# Shaping an antibody against chicken P3H1

The starting design is an antibody Fv modelled against a loop-rich face of chicken prolyl 3-hydroxylase 1 (P3H1), with both its heavy chain (HC) and light chain (LC) in contact. All structures and outcomes here are computed, and none is measured.

Target sequence: SHLVCRTAIDEKQEGRSDNSHEVHVDNCILNAEALVCVKEPPAYTFRDYSAILYLNGDFEGGAFYFTELDAKTQTAEVQPQCGRAVGFSSGSENPHGVKAVTKGQRCAIALWFTL

Starting design: VH: QVQLQQSGPRLVRPSQTLSLTCAISGDSVSSNSAAWSWIRQSPSRGLEWLGRTYYRSKWYNDYAVSVKSRITVNPDTSRNQFTLQLNSVTPEDTALYYCARDYPEYWAFDIWGQGTLVTVSS VL: QSALTQPASVSGSPGQSITISCTGTSSDVGGYHYVSWYQQHPDKAPKVLLYEVTNRPSGVSSRFSGSKSGNTASLTISGLQAEDQADYHCSSYTSSKTYVFGGGTKLTVL

Predicted complex (target, then binder):
Amino acid sequence: SHLVCRTAIDEKQEGRSDNSHEVHVDNCILNAEALVCVKEPPAYTFRDYSAILYLNGDFEGGAFYFTELDAKTQTAEVQPQCGRAVGFSSGSENPHGVKAVTKGQRCAIALWFTL
Amino acid sequence: QVQLQQSGPRLVRPSQTLSLTCAISGDSVSSNSAAWSWIRQSPSRGLEWLGRTYYRSKWYNDYAVSVKSRITVNPDTSRNQFTLQLNSVTPEDTALYYCARDYPEYWAFDIWGQGTLVTVSS
Amino acid sequence: QSALTQPASVSGSPGQSITISCTGTSSDVGGYHYVSWYQQHPDKAPKVLLYEVTNRPSGVSSRFSGSKSGNTASLTISGLQAEDQADYHCSSYTSSKTYVFGGGTKLTVL
Repeated sequence: SHLVCRTAIDEKQEGRSDNSHEVHVDNCILNAEALVCVKEPPAYTFRDYSAILYLNGDFEGGAFYFTELDAKTQTAEVQPQCGRAVGFSSGSENPHGVKAVTKGQRCAIALWFTL
Repeated sequence: QVQLQQSGPRLVRPSQTLSLTCAISGDSVSSNSAAWSWIRQSPSRGLEWLGRTYYRSKWYNDYAVSVKSRITVNPDTSRNQFTLQLNSVTPEDTALYYCARDYPEYWAFDIWGQGTLVTVSS
Repeated sequence: QSALTQPASVSGSPGQSITISCTGTSSDVGGYHYVSWYQQHPDKAPKVLLYEVTNRPSGVSSRFSGSKSGNTASLTISGLQAEDQADYHCSSYTSSKTYVFGGGTKLTVL
């Protein structure tokens, strides 16, 4: 498991749109220009399933979202909520990222499973 | 806390082999979450990644094209360290050599050794 | 010659914001979100400031931020302070399973 917290930057930078986590895939190396995800070491190829557990919901922004392999075309978004979990297969079918946290602090636990 | 401690000779004659060692404390050279890199720095070329070793069910290496005919990076699990060997050195290989932890979750070098200045001259 | 292009030098006054660019190709900066930035003070090893374009490791000031557009990544330092005077290097993962670095940028705080 892995605890991840992202805080909005100070008031001079409030409203920034830079993602809290850029779009990636958990078990392969994503090249969004070439539309491929190469499953080979040193990437963590042994990850089969992933999950995110939100620890709080008292922040703005920070939504978890899925994309196509282009890392741009959003296919789904999960609204943050304390105690909400998002589970998904770790492979190239689920590129994902986390949008900017614009106020407050987002904390979540990331989990990975090997079958 | 993870620390990397470098050792090795600072003067090497042309045509010989440059050998450096990086000892790891606070982590394992065989960690399935890390990779172990050598990077050098010179005024003319700046920072230059040379190669890495890492364990994922077996040992792997990746090397920069510019040196891959001359470089070997080897783990030593019994001493928890990894080494750089660069064969057939020339004065162009004079540089400050660093070892670093290559952490693929981040695809970046989060822990660096102290650096070893190696001079190649007669 | 470095694989990634950075300006050789940049300067600013205390309190200002400055931006350092890092331009590569579709085979590195353009194709991957695996761009990192390092600060290096004289006689010291580099220290990671940002990874994955925008992420700050624990202990790195929120004054450091990053972005990417096309083949160019940028490091922005807001509220410039004297201790920010250092060399700054960018790095990217490549399609050849290697890393490349920029040539480095010397930041002077006036």

The HC loops gather around target P41, P42 and Y44, while the LC meets target H21, E22 and the stretch from I29 to A32. Binder residues are marked HC or LC, and unmarked ones belong to the target. Numbering is sequential along each chain. Every variant is made from the template, the best design so far.

## The proline loop and the light-chain flank

Which direction does predicted binding move with HC R56→L, Y60→H and E105→Q? In the template, HC R56 and Y60 rest on target P41, and HC R56 hydrogen-bonds to the P42 backbone. HC E105 contacts target Y44 and forms a salt bridge with R47.

Sharply downward. The variant cannot be placed reliably, so its contacts are unknown. Leucine lacks arginine's hydrogen-bonding side chain and glutamine lacks glutamate's charge, which may matter, but no single change can be blamed.

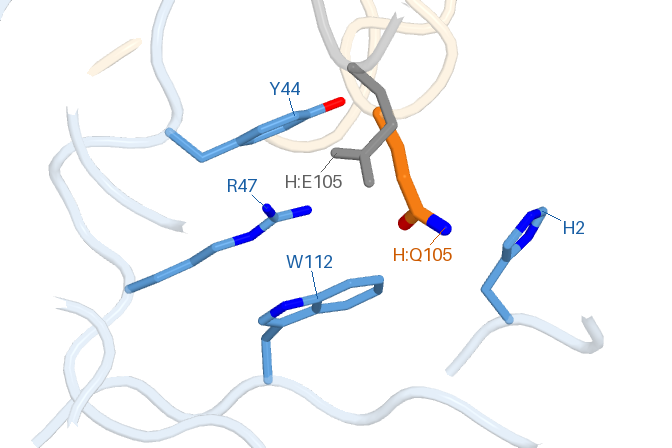
HC E105→Q is shown with the old side chain gray, the new one orange, and target H2, Y44, R47 and W112 blue. Each close-up shows one of several predicted models, with close polar atoms joined by dashes; the discussion ignores those that don't recur across predictions.

Is a variant with HC D62→Y plus LC H33→N and T54→S a tighter or a looser binder than the template? The framework residue HC D62 grazes target P42, LC H33 leans on target E22, and LC T54 skims target D18, N19 and E22.

Looser, by prediction. LC N33 keeps the E22 contact and hydrogen-bonds to the V23 backbone, while LC S54 bonds to target E22 and the N19 backbone. HC Y62 finds no lasting partner, and LC E52 loses its bond to target H21. These mixed contacts do not readily explain the decline.

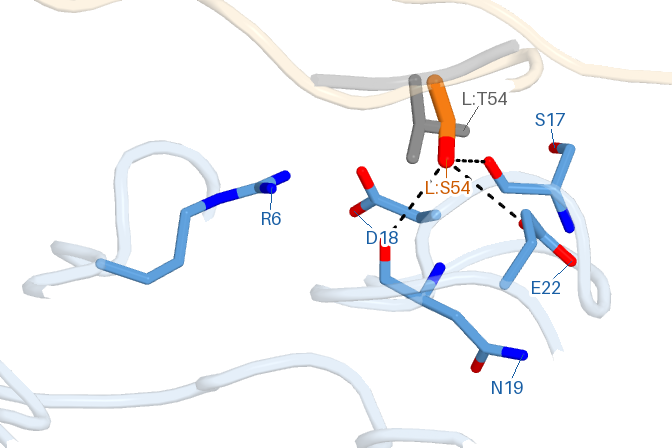
LC T54→S is shown with target R6, D18, N19 and E22.

Is the interaction likely to be reinforced by LC H33→N, T54→S, N55→Y and R56→E? The first two again replace residues near target E22. In CDR-L2, LC N55 only brushes target R6 and S20, and LC R56 sits near the similarly charged target R16.

Yes, likely reinforced, and all four changes enter the template. LC E56 forms salt bridges with target R6 and R16, and LC Y55 lies against target V4 and H21. LC N33 bonds to the V23 backbone, and LC S54 to target R6 and N19. Turning repulsion into attraction plausibly helps, as may the added aromatic surface, though neither is tested alone.

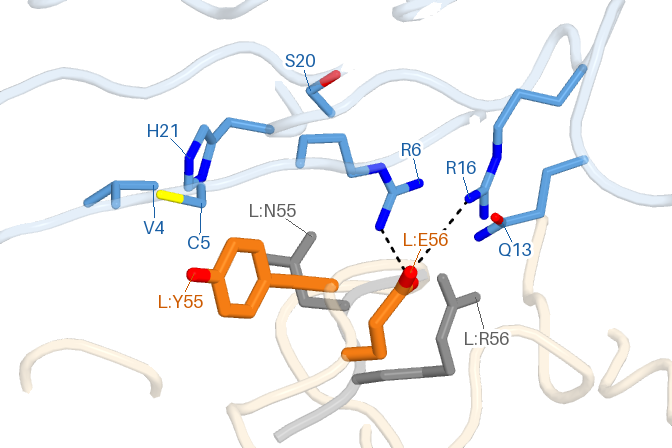
LC N55→Y and R56→E are shown with target V4, R6, R16 and H21.

## Around target Y44 and F46

Imagine a version differing from the template only by HC N32→H, S33→R and D102→E. How would its affinity compare? HC N32 grazes target Y44 and F46, HC S33 touches Y44 and bonds to it through the backbone, and HC D102 has no consistent contact.

Predicted affinity is comparable, so the template stands. HC H32 settles against target F46, and HC E102 just reaches target P42. HC R33 keeps the backbone bond but brings positive charge near target R47, while LC E56 loses its bridge to target R6. Gains and losses may cancel.

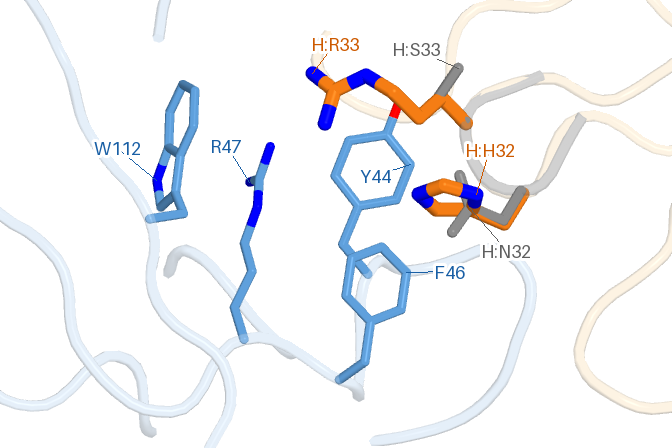
HC S33→R and N32→H are shown with target Y44, F46, R47 and W112.

Does HC S33→R alone, replacing the serine beside target Y44, give better affinity than the template has?

No, computed affinity is about equal, and the change is set aside. Arginine preserves both the backbone bond and the packing with Y44, despite the nearby R47. A bond made by the main chain probably leaves some freedom in the choice of side chain.

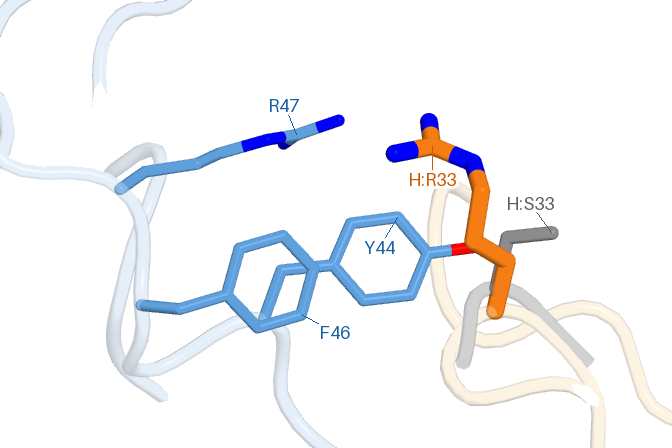
HC S33→R is shown with target Y44, F46 and R47.

Which way does binding move with HC S33→D, A34→Y and Y103→W? HC S33 bonds to target Y44, HC A34 has no lasting contact, and HC Y103 in CDR-H3 skims Y44.

Upward in the prediction, making this the template. HC D33 keeps the backbone bond, HC Y34 finds no regular partner, and HC W103 still only skims Y44. Elsewhere, HC Y54 gains a bond to the P41 backbone, while contacts with target H2 and V4 are lost. Aspartate might suit the positive neighbourhood of R47, but no salt bridge appears and the cause remains unclear.

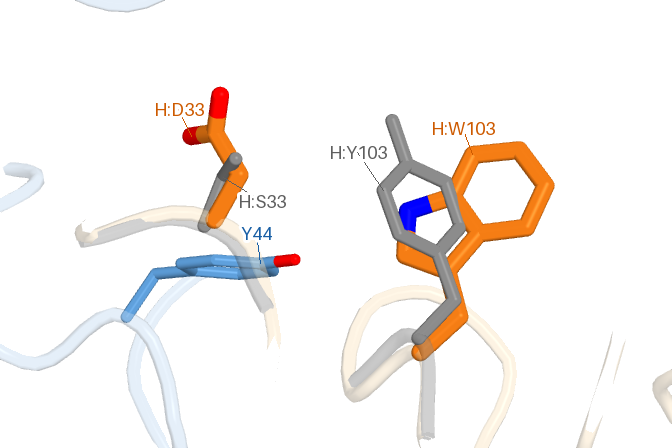
HC S33→D and Y103→W are shown with target Y44.

Is the HC D102→E variant, which lengthens a CDR-H3 residue lacking any stable target contact, tighter or looser than the template?

Neither. Modelled affinity matches the template, which stays. The extra methylene lets glutamate brush target P42, apparently too lightly to matter.

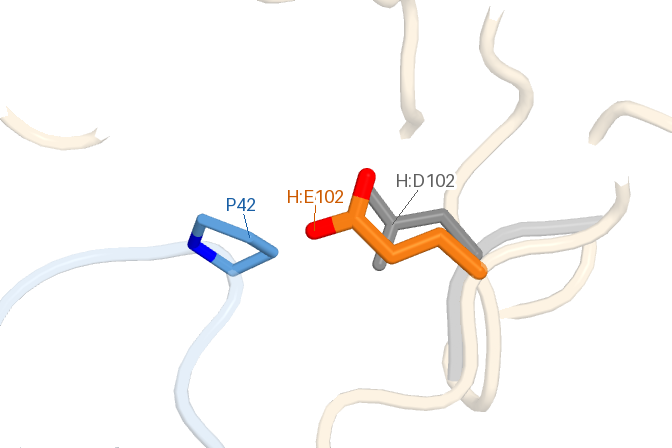
HC D102→E is shown with target P42.

Are HC D33→R, Y34→A and D102→L likely to reinforce the interaction? Of these residues, only HC D33 engages the target, through its backbone bond to Y44.

No, it is likely left as is, and the template is retained. HC R33 lies against target Y44 and F46 but close to R47, and the other new residues make no lasting contact. HC Y54 loses its bond to target P41. Repulsion and the lost bond may offset the extra packing.

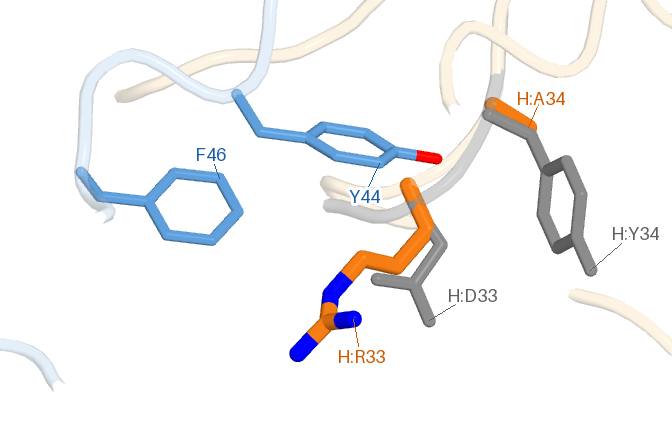
HC D33→R and Y34→A are shown with target Y44 and F46.

## The centre and the heavy-chain rim

Suppose the template carried HC P104→Y plus LC G31→L, Y34→Q and E52→Y. How would its affinity compare? HC P104 nestles against target P42 and Y44, and LC G31 shares a backbone bond with target A32. LC Y34 grazes target H24, I29 and L30, and LC E52 touches target E22.

Predicted affinity is far lower, and the variant is dropped. No dependable pose emerges. Replacing a compact proline and a flexible glycine with bulky residues could crowd the interface or reshape its loops, but the four effects cannot be separated.

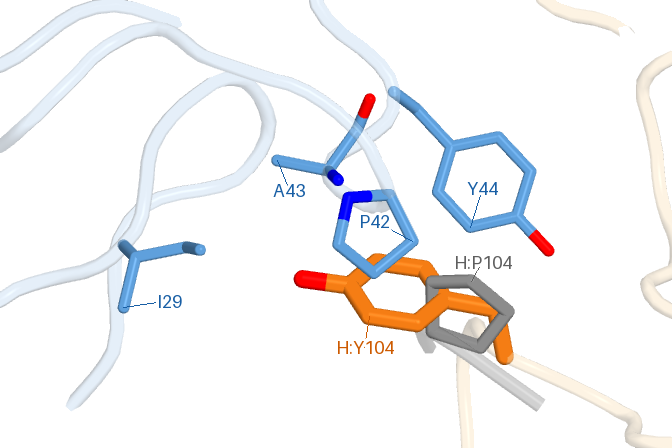
HC P104→Y is shown with target I29, P42, A43 and Y44.

Do HC D27→G, D33→Y, T53→I and D102→E, together with LC V29→I, give better affinity than the template has? The only steady contact among them is the backbone bond from HC D33 to target Y44.

Yes, predicted affinity is better, and all five are carried forward. HC Y33 keeps that bond and packs against target Y44 and F46. HC Y106 regains a bond to target H2, and LC Y55 returns to target V4. The other changed residues make little or no contact. Tyrosine is a plausible contributor, offering these aromatic neighbours packing without arginine's charge, though it is not isolated here.

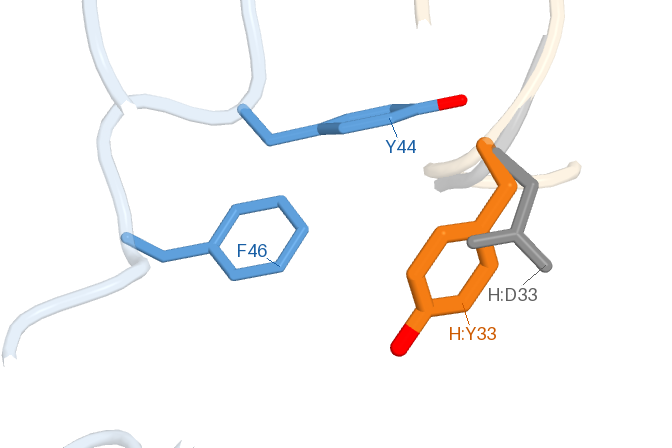
HC D33→Y is shown with target Y44 and F46.

Where does binding go with HC Y54→L, which removes a CDR-H2 ring resting on target P41 and P42?

Nowhere. The prediction stays flat and the template keeps tyrosine. Leucine covers the same prolines, suggesting that hydrophobic surface is enough here. Nearby, HC R56 shifts its packing from the prolines to target Y44 and F46.

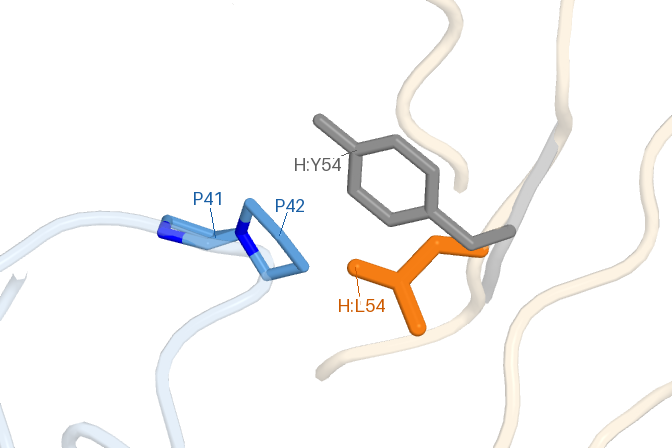
HC Y54→L is shown with target P41 and P42.

## CDR-L2 and outlying positions

Is a variant with LC E52→Y and E56→I tighter or looser than the template? LC E52 now hydrogen-bonds to target H24, and LC E56 pairs with target R16.

It is modelled as looser and is not kept. LC Y52 spreads over target H21, E22 and H24 and bonds to the V23 backbone, but LC I56 hardly reaches target R6 and R16. Losing the salt bridge, along with contacts at target H2, V4 and D18, may outweigh the new packing.

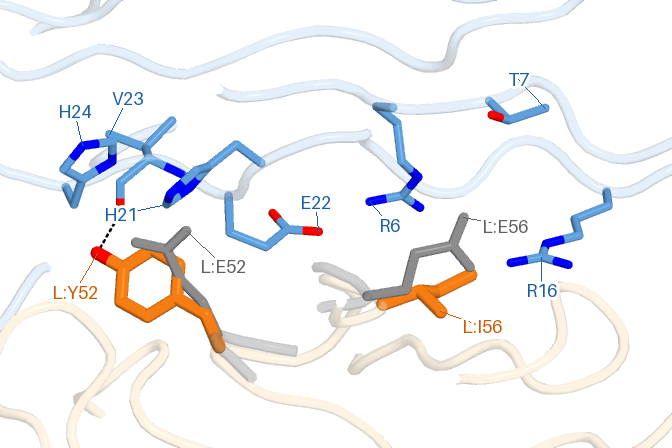
LC E52→Y and E56→I are shown with target R6, R16, H21, E22, V23 and H24.

Is the interaction likely to be strengthened by HC G27→D and I53→T plus LC V53→T? Neither HC residue holds a target contact, whereas LC V53 rests on target E22.

No, it is expected to stay about the same, and the template remains. LC T53 merely grazes target V4, the bond from LC E52 to target H24 disappears, and LC Y55 leaves target H21. The interface seems able to absorb these losses.

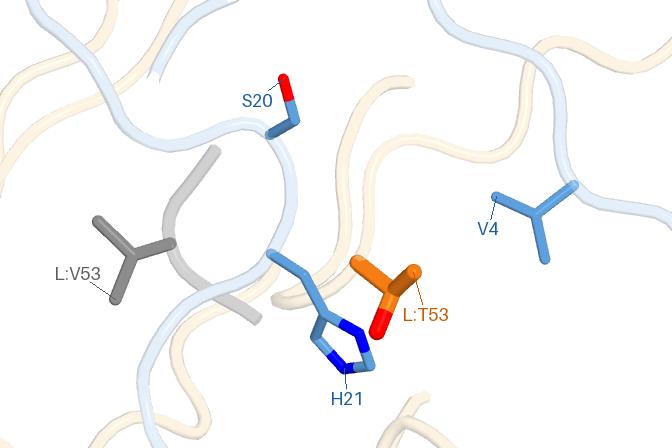
LC V53→T is shown with target V4, S20 and H21, with the old binder laid onto the new pose.

Picture the template with only HC G27→D and I53→T, both at positions without regular target contact. How would its affinity compare?

Computed affinity is roughly unchanged, and the template stays. The restored residues also remain out of steady contact, suggesting that this pair contributes little to the earlier five-change gain.

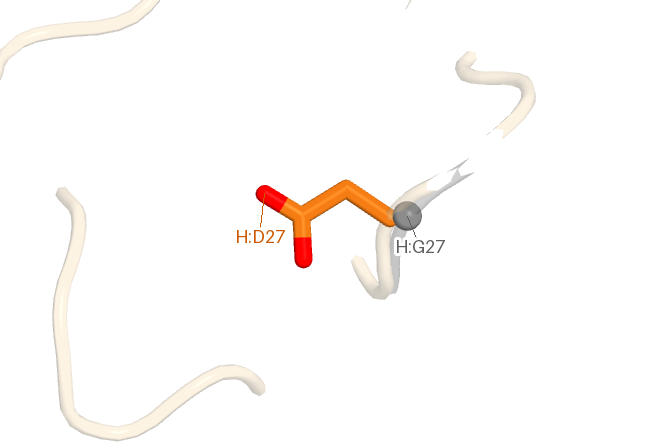
HC G27→D is shown with no target residue close enough to draw.

## The whole interface

The best design carries HC D27→G, S33→Y, A34→Y, T53→I, D102→E and Y103→W, with LC V29→I, H33→N, T54→S, N55→Y and R56→E. It is predicted to bind far better than the start, with a confidently modelled interface.

Final design: VH: QVQLQQSGPRLVRPSQTLSLTCAISGGSVSSNYYAWSWIRQSPSRGLEWLGRIYYRSKWYNDYAVSVKSRITVNPDTSRNQFTLQLNSVTPEDTALYYCAREWPEYWAFDIWGQGTLVTVSS VL: QSALTQPASVSGSPGQSITISCTGTSSDIGGYNYVSWYQQHPDKAPKVLLYEVSYEPSGVSSRFSGSKSGNTASLTISGLQAEDQADYHCSSYTSSKTYVFGGGTKLTVL

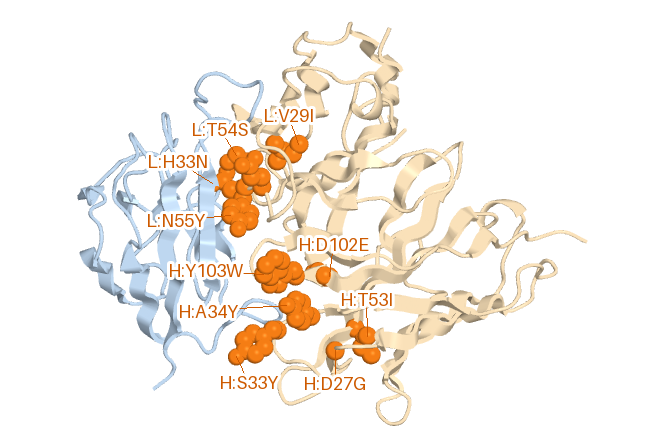
The final complex is shown with the target pale blue, the binder pale orange and the side chains that differ from the start as orange spheres.

On the LC side, the predictions favor an acidic LC 56 facing target R16, an aromatic LC 55 over target V4 and H21, and small polar residues at LC 33 and 54 that bond to the target backbone. This support applies to the set together.

On the HC side, they favor keeping the backbone bond from HC 33 to target Y44. Several side chains are tolerated there, with tyrosine adding uncharged packing on F46. Either tyrosine or leucine at HC 54 can cover the target prolines.

The best model also retains HC R56, Y60, P104 and W107 around target P41 to Y44, the acidic HC E105 opposite target R47, and LC G31 against target A32. The predictions argue against stripping several of these contacts at once, adding bulk at HC 104 and LC 31 together, or exchanging both CDR-L2 glutamates for hydrophobic residues.